# Fitting an antibody to a charged winged helix

Charged surfaces pose an awkward problem for a binder. Their side chains are comfortable in water, so covering them means supplying replacement partners in the right places. Our target, a winged helix-turn-helix domain-containing protein from Eubacteriales, mixes basic and acidic residues across its helices and loops.

Target sequence: GRKIDFTNKEYDLLVYLAEHQGRVISREELLDRVWGYEYVGDCRTVDIHVRRVRKKLDEDKNSSIIETVFGVGYKLV

Starting antibody Fv: VH: EVQLQQSGAEVVRSGASVKLSCTASGFTITDVAIHWVKQRPEKGLEWIGWIEGKGRTLYVPKFQGKATMTADTSSNTAYLQLSSLTSEDTAVYYCNAFDIDEDTVYDYWGQGTLVTVSA VL: DIVMTQSQKFMSTSVGDRVSITCKASQNIRNNLAWYQQKPGQSPKLMIYSATSRFTGVPDRFTGSGSGTDFTLTISNMQSEDLADYFCQQYYSEPYTFGAGTKLELK

Structure prediction before any mutation:
Amino acid sequence: GRKIDFTNKEYDLLVYLAEHQGRVISREELLDRVWGYEYVGDCRTVDIHVRRVRKKLDEDKNSSIIETVFGVGYKLV
Amino acid sequence: EVQLQQSGAEVVRSGASVKLSCTASGFTITDVAIHWVKQRPEKGLEWIGWIEGKGRTLYVPKFQGKATMTADTSSNTAYLQLSSLTSEDTAVYYCNAFDIDEDTVYDYWGQGTLVTVSA
Amino acid sequence: DIVMTQSQKFMSTSVGDRVSITCKASQNIRNNLAWYQQKPGQSPKLMIYSATSRFTGVPDRFTGSGSGTDFTLTISNMQSEDLADYFCQQYYSEPYTFGAGTKLELK
């Protein structure tokens, strides 16, 4: 396949999800663990990074290695 | 100039369907999530869900089956279809692009489309 | 669902006043709160995001404060153009939900 250039945060996000494959990780946990506990940021930052990863993976609408779990967070499937 | 331009007001009969459009200029709709929001004067604002990428969607459960979000990347347009219309569907419907990141904060709203459902 | 409560539906005020609008979340939402302004016939306009950050172009007389469950939008030196409906919105978890709004009116 093609080489995919992830930013550092996109890569770190993907690695964290992969380390917990199958487990639903909240946006709060992703923010704290990927951006750091002292990061004064917004949970929407997680959402925009997931969207960027999905776009770089060129995923179809019905297929994604990252699942959005309504009201909870994200899971690597 | 960034804009979300929505289709014009609709008057439709109960039981029918309607398809609303939201065309982006100044950015590509596949780069953002397009949210849809319903507003009724007495009931306030209700978030319907979002559509992103190649058509991935997330719906609030009460809107599943009522609302269908699609997108056409060639026309840079998102769509909201409302089916089996009742008087409860009479509202202004907005499309919205809203994201917050370390370096990116934007909030763009379409002008709204009034849908009026007649008996 | 996270319920966003704005306890006052209407607030009477005068130009030059300091006005505070409150919003309470039914659970901890950290800083994932936006304040919107809406005037009749217009779409909502973002004023404050992340509970305390002013959006681009918003005058510094608008201040957001609070975290967790209790949030406040304060307008110092109220101007006539600030008369509008003000809504809080949480975006901590789906479904994203809005407060019912607080309408500022002249005395």

Numbering runs sequentially along each chain, rather than by an antibody convention. Every structure and binding change here comes from a prediction model, not a measurement. Each round is compared with the baseline, the best design so far.

## Heavy Y106W, light P95T

Q: What happens when both third CDR loops change?

A: The variant is a poorer predicted binder. Heavy Tyr106 only grazes target Arg51, and tryptophan finds no steady partner. Light Thr95 rests against target Phe70, as proline does. Elsewhere, heavy Glu52 and Arg56 lose salt bridges to target Arg51 and Glu59, which may outweigh some new packing.

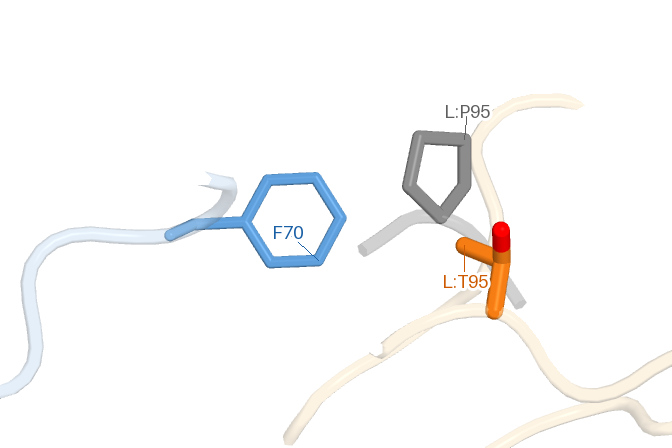
Light P95T beside target Phe70, with the old side chain gray, the new one orange and target residues blue. Dashes in these pictures mark polar contacts in a single prediction; the text goes by what most predictions agree on, which may be fewer bonds.

## Light N32W/Y92K

Q: How do tryptophan in CDR-L1 and lysine in CDR-L3 fare?

A: They outperform in silico and become the baseline. Light Trp32 gives up asparagine's hydrogen bond to the target Cys43 backbone but spreads across Glu28, Leu31 and Cys43. Light Lys92 loses tyrosine's hydrogen bond to target Glu28 and makes little contact. Broader packing or a positive charge near Glu28 could explain the gain.

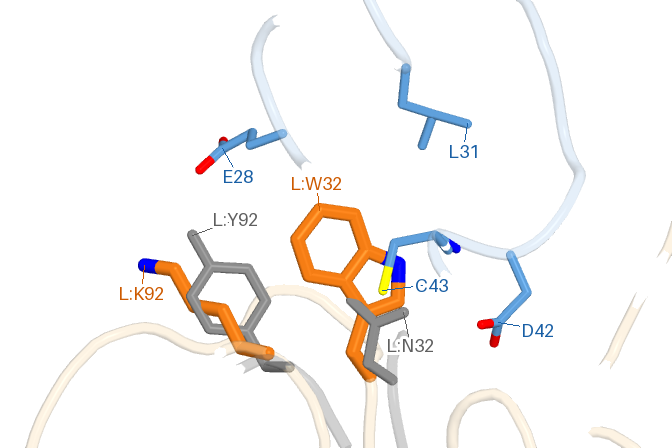
Light N32W/Y92K with target Glu28, Leu31, Asp42 and Cys43.

## Heavy R56T/I100T

Q: What about threonines in CDR-H2 and CDR-H3?

A: Predicted binding is about the same, so the baseline stays. Replacing heavy Arg56 removes a positive charge near target Arg54, along with its packing there. Heavy Thr100 loses isoleucine's packing on target Asp42 and Arg44 and its backbone hydrogen bond to Thr45. Relieved repulsion may offset lost contact.

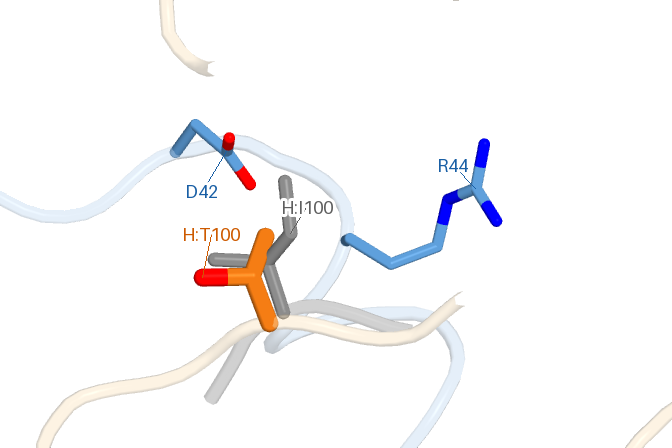
Heavy I100T with target Asp42 and Arg44.

## Light W32L/E94Y

Q: What do leucine in CDR-L1 and tyrosine in CDR-L3 do?

A: They are predicted to weaken binding sharply and are dropped. Light Leu32 retains only the contact with target Cys43. Light Tyr94 lies against target Thr68 and Phe70, but lacks glutamate's salt bridge to Arg27 and hydrogen bond to the Gly71 backbone. Those polar losses are a plausible cause, though leucine may contribute.

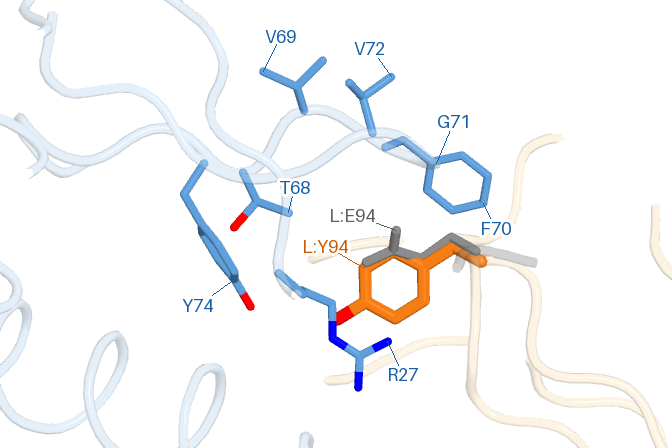
Light E94Y with target Arg27, Thr68, Phe70 and Gly71.

## Heavy D31Y/Y59V

Q: How does this pair in CDR-H1 and CDR-H2 compare?

A: It underperforms badly in silico and is set aside. Heavy Asp31 forms a salt bridge with target Lys55, whereas tyrosine merely leans against it. Heavy Tyr59 hardly reaches target Phe70, and valine makes no steady contact. The missing charge pair seems the likelier cost.

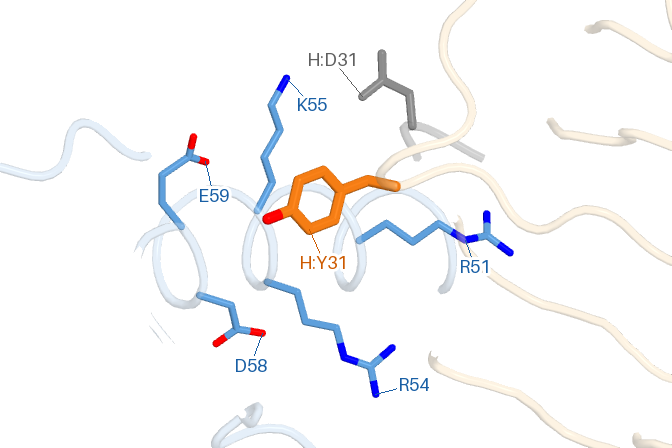
Heavy D31Y near target Arg51, Arg54 and Lys55, with the old binder laid onto the new pose.

## Heavy I100G, light S93T

Q: What follows from glycine in CDR-H3 and threonine in CDR-L3?

A: This variant is predicted to bind better and becomes the baseline. Heavy Gly100 trades isoleucine's contacts for a backbone hydrogen bond to target Arg52, while heavy Asp99 switches its salt bridge from target Arg44 to Arg52. Light Thr93 sits against target Gly71, like serine. The heavy loop's rearrangement may explain the gain, but neither substitution is tested alone.

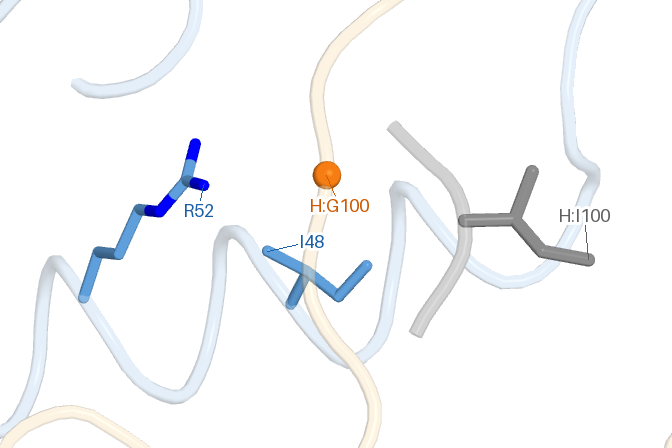
Heavy I100G with target Ile48 and Arg52, with the old binder laid onto the new pose.

## Heavy E52K/D99L

Q: What if acids in CDR-H2 and CDR-H3 become lysine and leucine?

A: The result is a far poorer predicted binder and is discarded. The model cannot place it with confidence, so its contacts are unknown. In the baseline, heavy Glu52 pairs with target Arg54 and heavy Asp99 with target Arg52. Removing both acids and adding a positive charge probably suits this basic helix poorly.

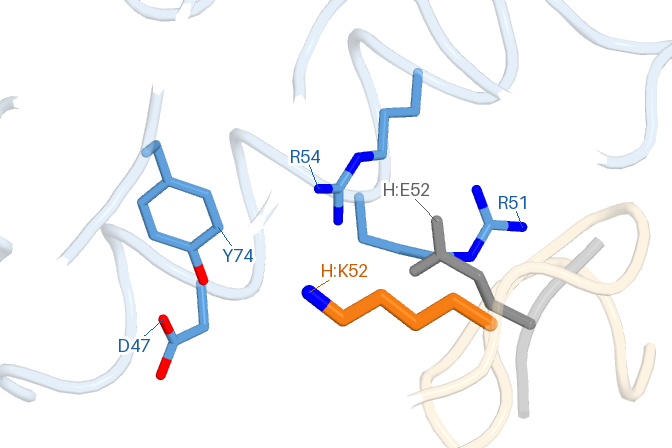
Heavy E52K near target Arg51 and Arg54, with the variant laid onto the earlier design's pose.

## Heavy Y59R/D107N

Q: How do arginine in CDR-H2 and asparagine in CDR-H3 perform?

A: They underperform in silico, leaving the baseline unchanged. Heavy Arg59 only brushes target Phe70, as tyrosine does. Heavy Asp107 has a salt bridge to target Arg44, and neutral asparagine finds no lasting contact, which may account for the decline.

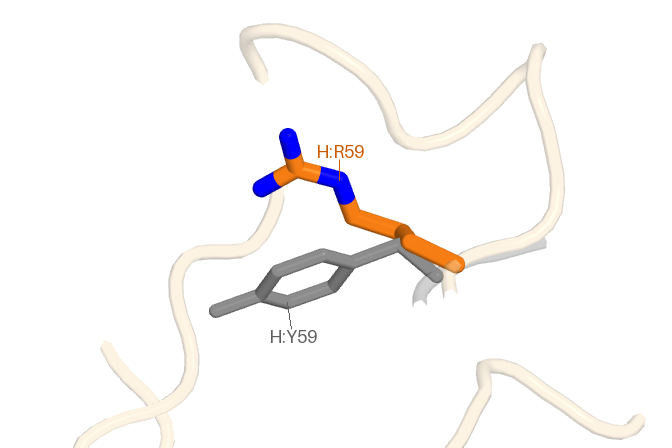
Heavy Y59R, with no target residue close enough to be drawn.

## Heavy W50Y/E52Q

Q: What comes of tyrosine and glutamine in CDR-H2?

A: The pair is predicted to bind much worse and is not kept. No reliable pose emerges. Heavy Trp50 barely meets target Arg54 and Thr68, while heavy Glu52 bridges to Arg54. Glutamine keeps glutamate's shape without its charge, suggesting that charge matters, although tryptophan could also support the loop.

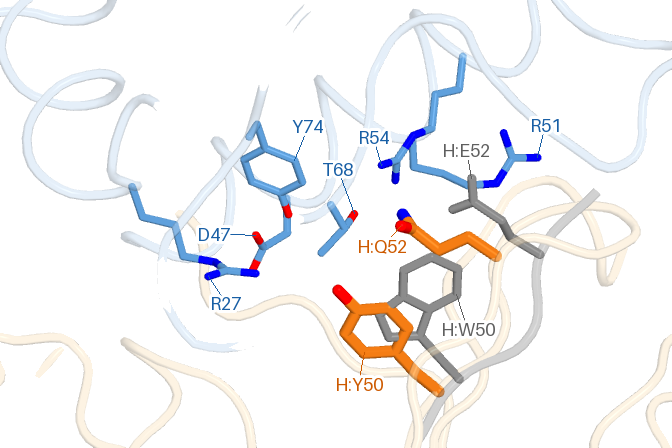
Heavy W50Y/E52Q near target Arg51, Arg54 and Thr68, with the variant laid onto the earlier design's pose.

## Heavy G55S, light W32N

Q: What about serine in CDR-H2 and a return to asparagine in CDR-L1?

A: This is a better predicted binder and the new baseline. Heavy Ser55 hydrogen bonds to target Asn62, where glycine has no steady partner. Light Asn32 surrenders tryptophan's broad packing but regains the bond to the target Cys43 backbone, and light Asn31 now bonds to the backbone of target Val40 and Gly41. This polar network may compensate for the ring, which is evidently dispensable.

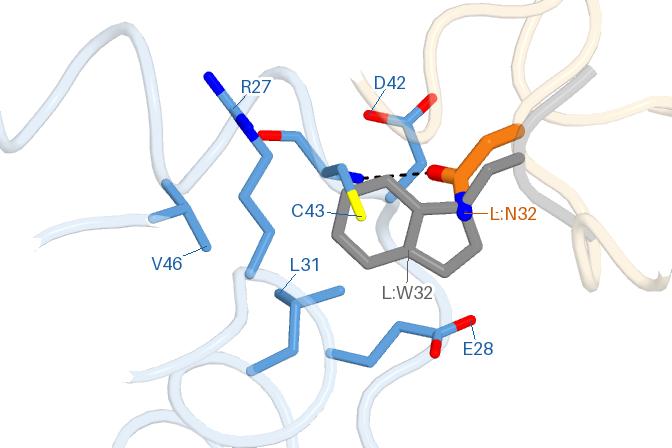
Light W32N with target Arg27, Glu28, Leu31 and Cys43.

## Heavy G100E, light T93S

Q: What do glutamate in CDR-H3 and serine in CDR-L3 change?

A: Predicted binding holds roughly level, and the baseline stays. Heavy Glu100 keeps the backbone bond to target Arg52, adds a hydrogen bond to Thr45 and packs against Thr45 and Ile48. Light Ser93 loses the hydrogen bond that threonine now makes to the target Gly71 backbone. These changes may cancel, or both may be minor.

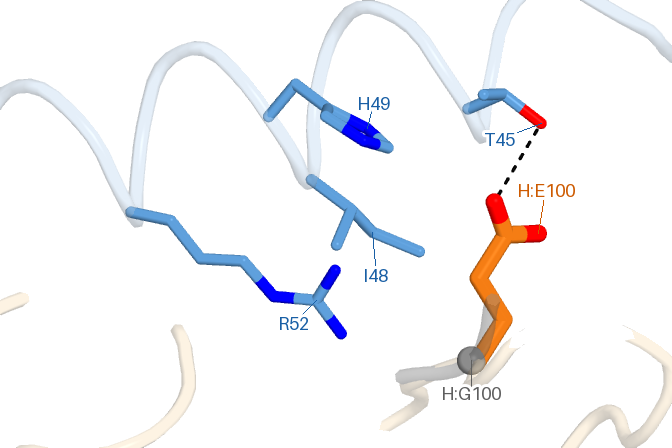
Heavy G100E with target Thr45, Ile48 and Arg52.

## Heavy E52R, light E94Y

Q: What if glutamates in CDR-H2 and CDR-L3 become arginine and tyrosine?

A: Binding is predicted to weaken greatly, and the variant is dropped. Its pose is too uncertain to read. The substitutions remove the acids that pair with target Arg54 and Arg27, and heavy Arg52 would probably face like charges. Either loss could be responsible.

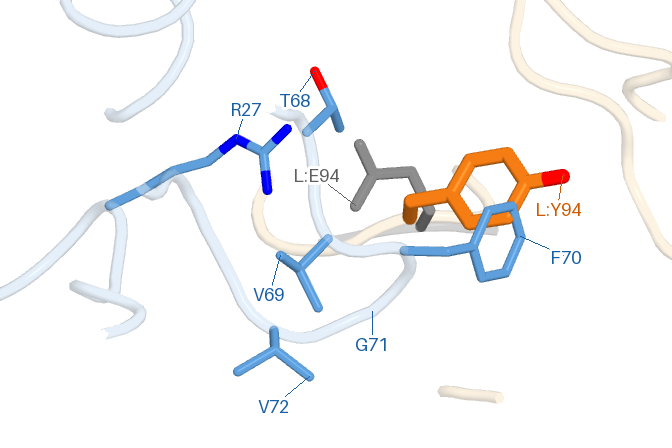
Light E94Y near target Arg27, Phe70 and Gly71, with the variant laid onto the earlier design's pose.

## Heavy E102D, light S50E

Q: How do aspartate in CDR-H3 and glutamate in CDR-L2 fare?

A: They underperform by a wide margin in silico and are left behind. The shorter heavy Asp102 loses contact with target Tyr39. Light Glu50 replaces serine's hydrogen bond to target Asp42 with a nearby like charge, and light Asn31 and Asn32 lose their bonds to the target backbone. Repulsion plausibly disrupts this network.

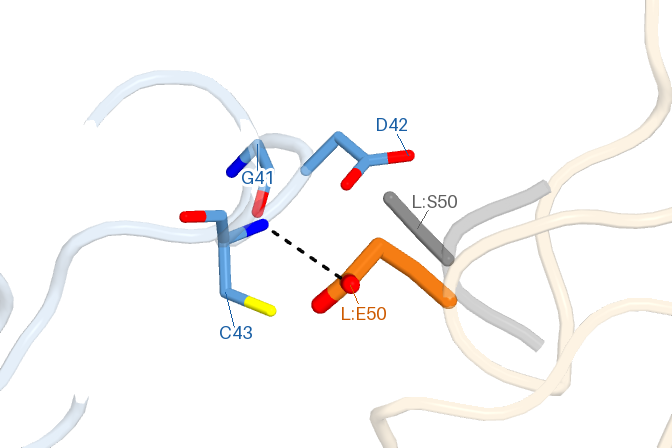
Light S50E with target Gly41, Asp42 and Cys43.

## Heavy F98I, light T93S

Q: What about isoleucine in CDR-H3 alongside serine in CDR-L3?

A: Predicted binding is essentially unchanged, so the baseline stands. Heavy Ile98 keeps phenylalanine's packing on target Arg44 but not on Ile48. Light Ser93 again touches target Gly71 without the hydrogen bond. Neither lost contact appears essential.

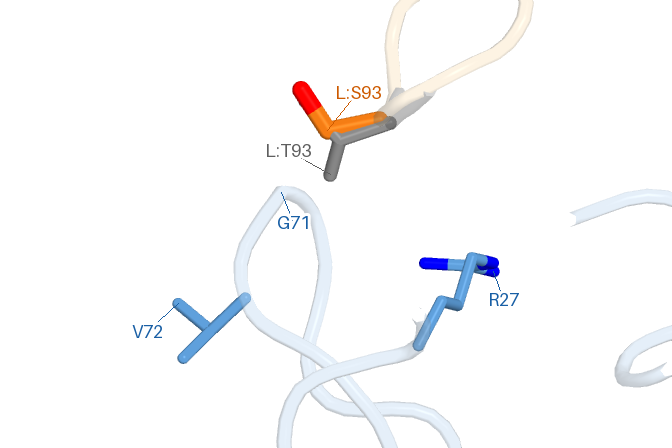
Light T93S with target Arg27, Gly71 and Val72.

## Light R30Q/Y96H

Q: What do glutamine in CDR-L1 and histidine in CDR-L3 do?

A: They make a much poorer predicted binder and are not carried forward. Light Arg30 forms salt bridges with target Glu28 and Asp32, and light Tyr96 hydrogen bonds to target Asp47. Neither replacement holds a steady contact, and the pose shifts, suggesting that one or both help position the antibody.

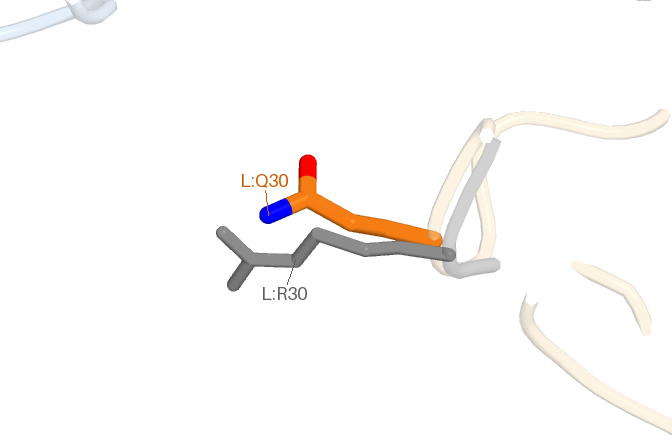
Light R30Q, with the old binder laid onto the new pose and no target residue close enough to be drawn.

## Heavy D31Q/E102W

Q: How do glutamine in CDR-H1 and tryptophan in CDR-H3 compare?

A: This variant is predicted to bind far worse, and the baseline remains. Heavy Gln31 loses aspartate's salt bridge to target Lys55 and backbone hydrogen bond to Arg51. Heavy Trp102 extends its packing from target Tyr39 to Trp35, apparently without compensating.

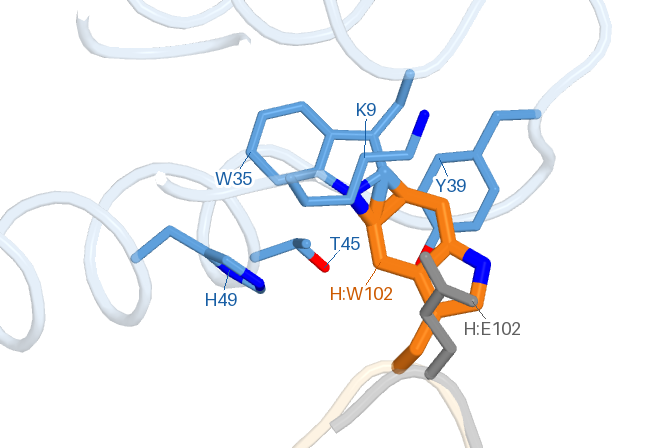
Heavy E102W with target Trp35 and Tyr39.

## What this target wants

The best design comes from round 10 and is a far better predicted binder than the start, with a confidently modelled interface. It carries heavy G55S/I100G and light Y92K/S93T, and light Lys92 now forms a salt bridge with target Glu28.

Final sequence: VH: EVQLQQSGAEVVRSGASVKLSCTASGFTITDVAIHWVKQRPEKGLEWIGWIEGKSRTLYVPKFQGKATMTADTSSNTAYLQLSSLTSEDTAVYYCNAFDGDEDTVYDYWGQGTLVTVSA VL: DIVMTQSQKFMSTSVGDRVSITCKASQNIRNNLAWYQQKPGQSPKLMIYSATSRFTGVPDRFTGSGSGTDFTLTISNMQSEDLADYFCQQYKTEPYTFGAGTKLELK

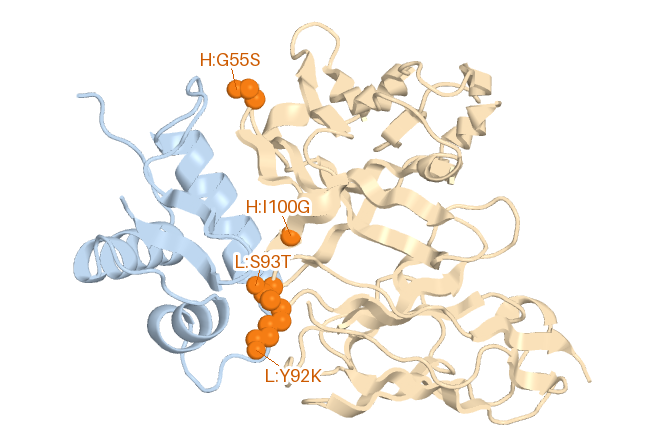
The final complex, with the target pale blue, the binder pale orange and side chains that differ from the start as orange spheres.

Because substitutions come in pairs, individual roles remain inferences. Above all, the predictions favor locally matched charges. Heavy Asp31, Glu52 and Asp99 meet target Lys55, Arg54 and Arg52, and light Glu94 meets target Arg27. The target's acidic Glu28 and Asp32 call for positive partners, supplied by light Arg30 and Lys92.

The target loop from Val40 into Cys43 suits small, neutral hydrogen bonders: light Asn31, Asn32 and Ser50. Heavy Ser55 and light Tyr96 add bonds to target Asn62 and Asp47. Heavy Leu58, heavy Pro61 and light Pro95 provide nonpolar packing around target Phe70. Heavy positions 98 and 100 and light position 93 appear to allow some choice.

The predictions argue against neutralizing or reversing the paired charges, placing an acid beside target Asp42, or counting on aromatic packing to replace a salt bridge.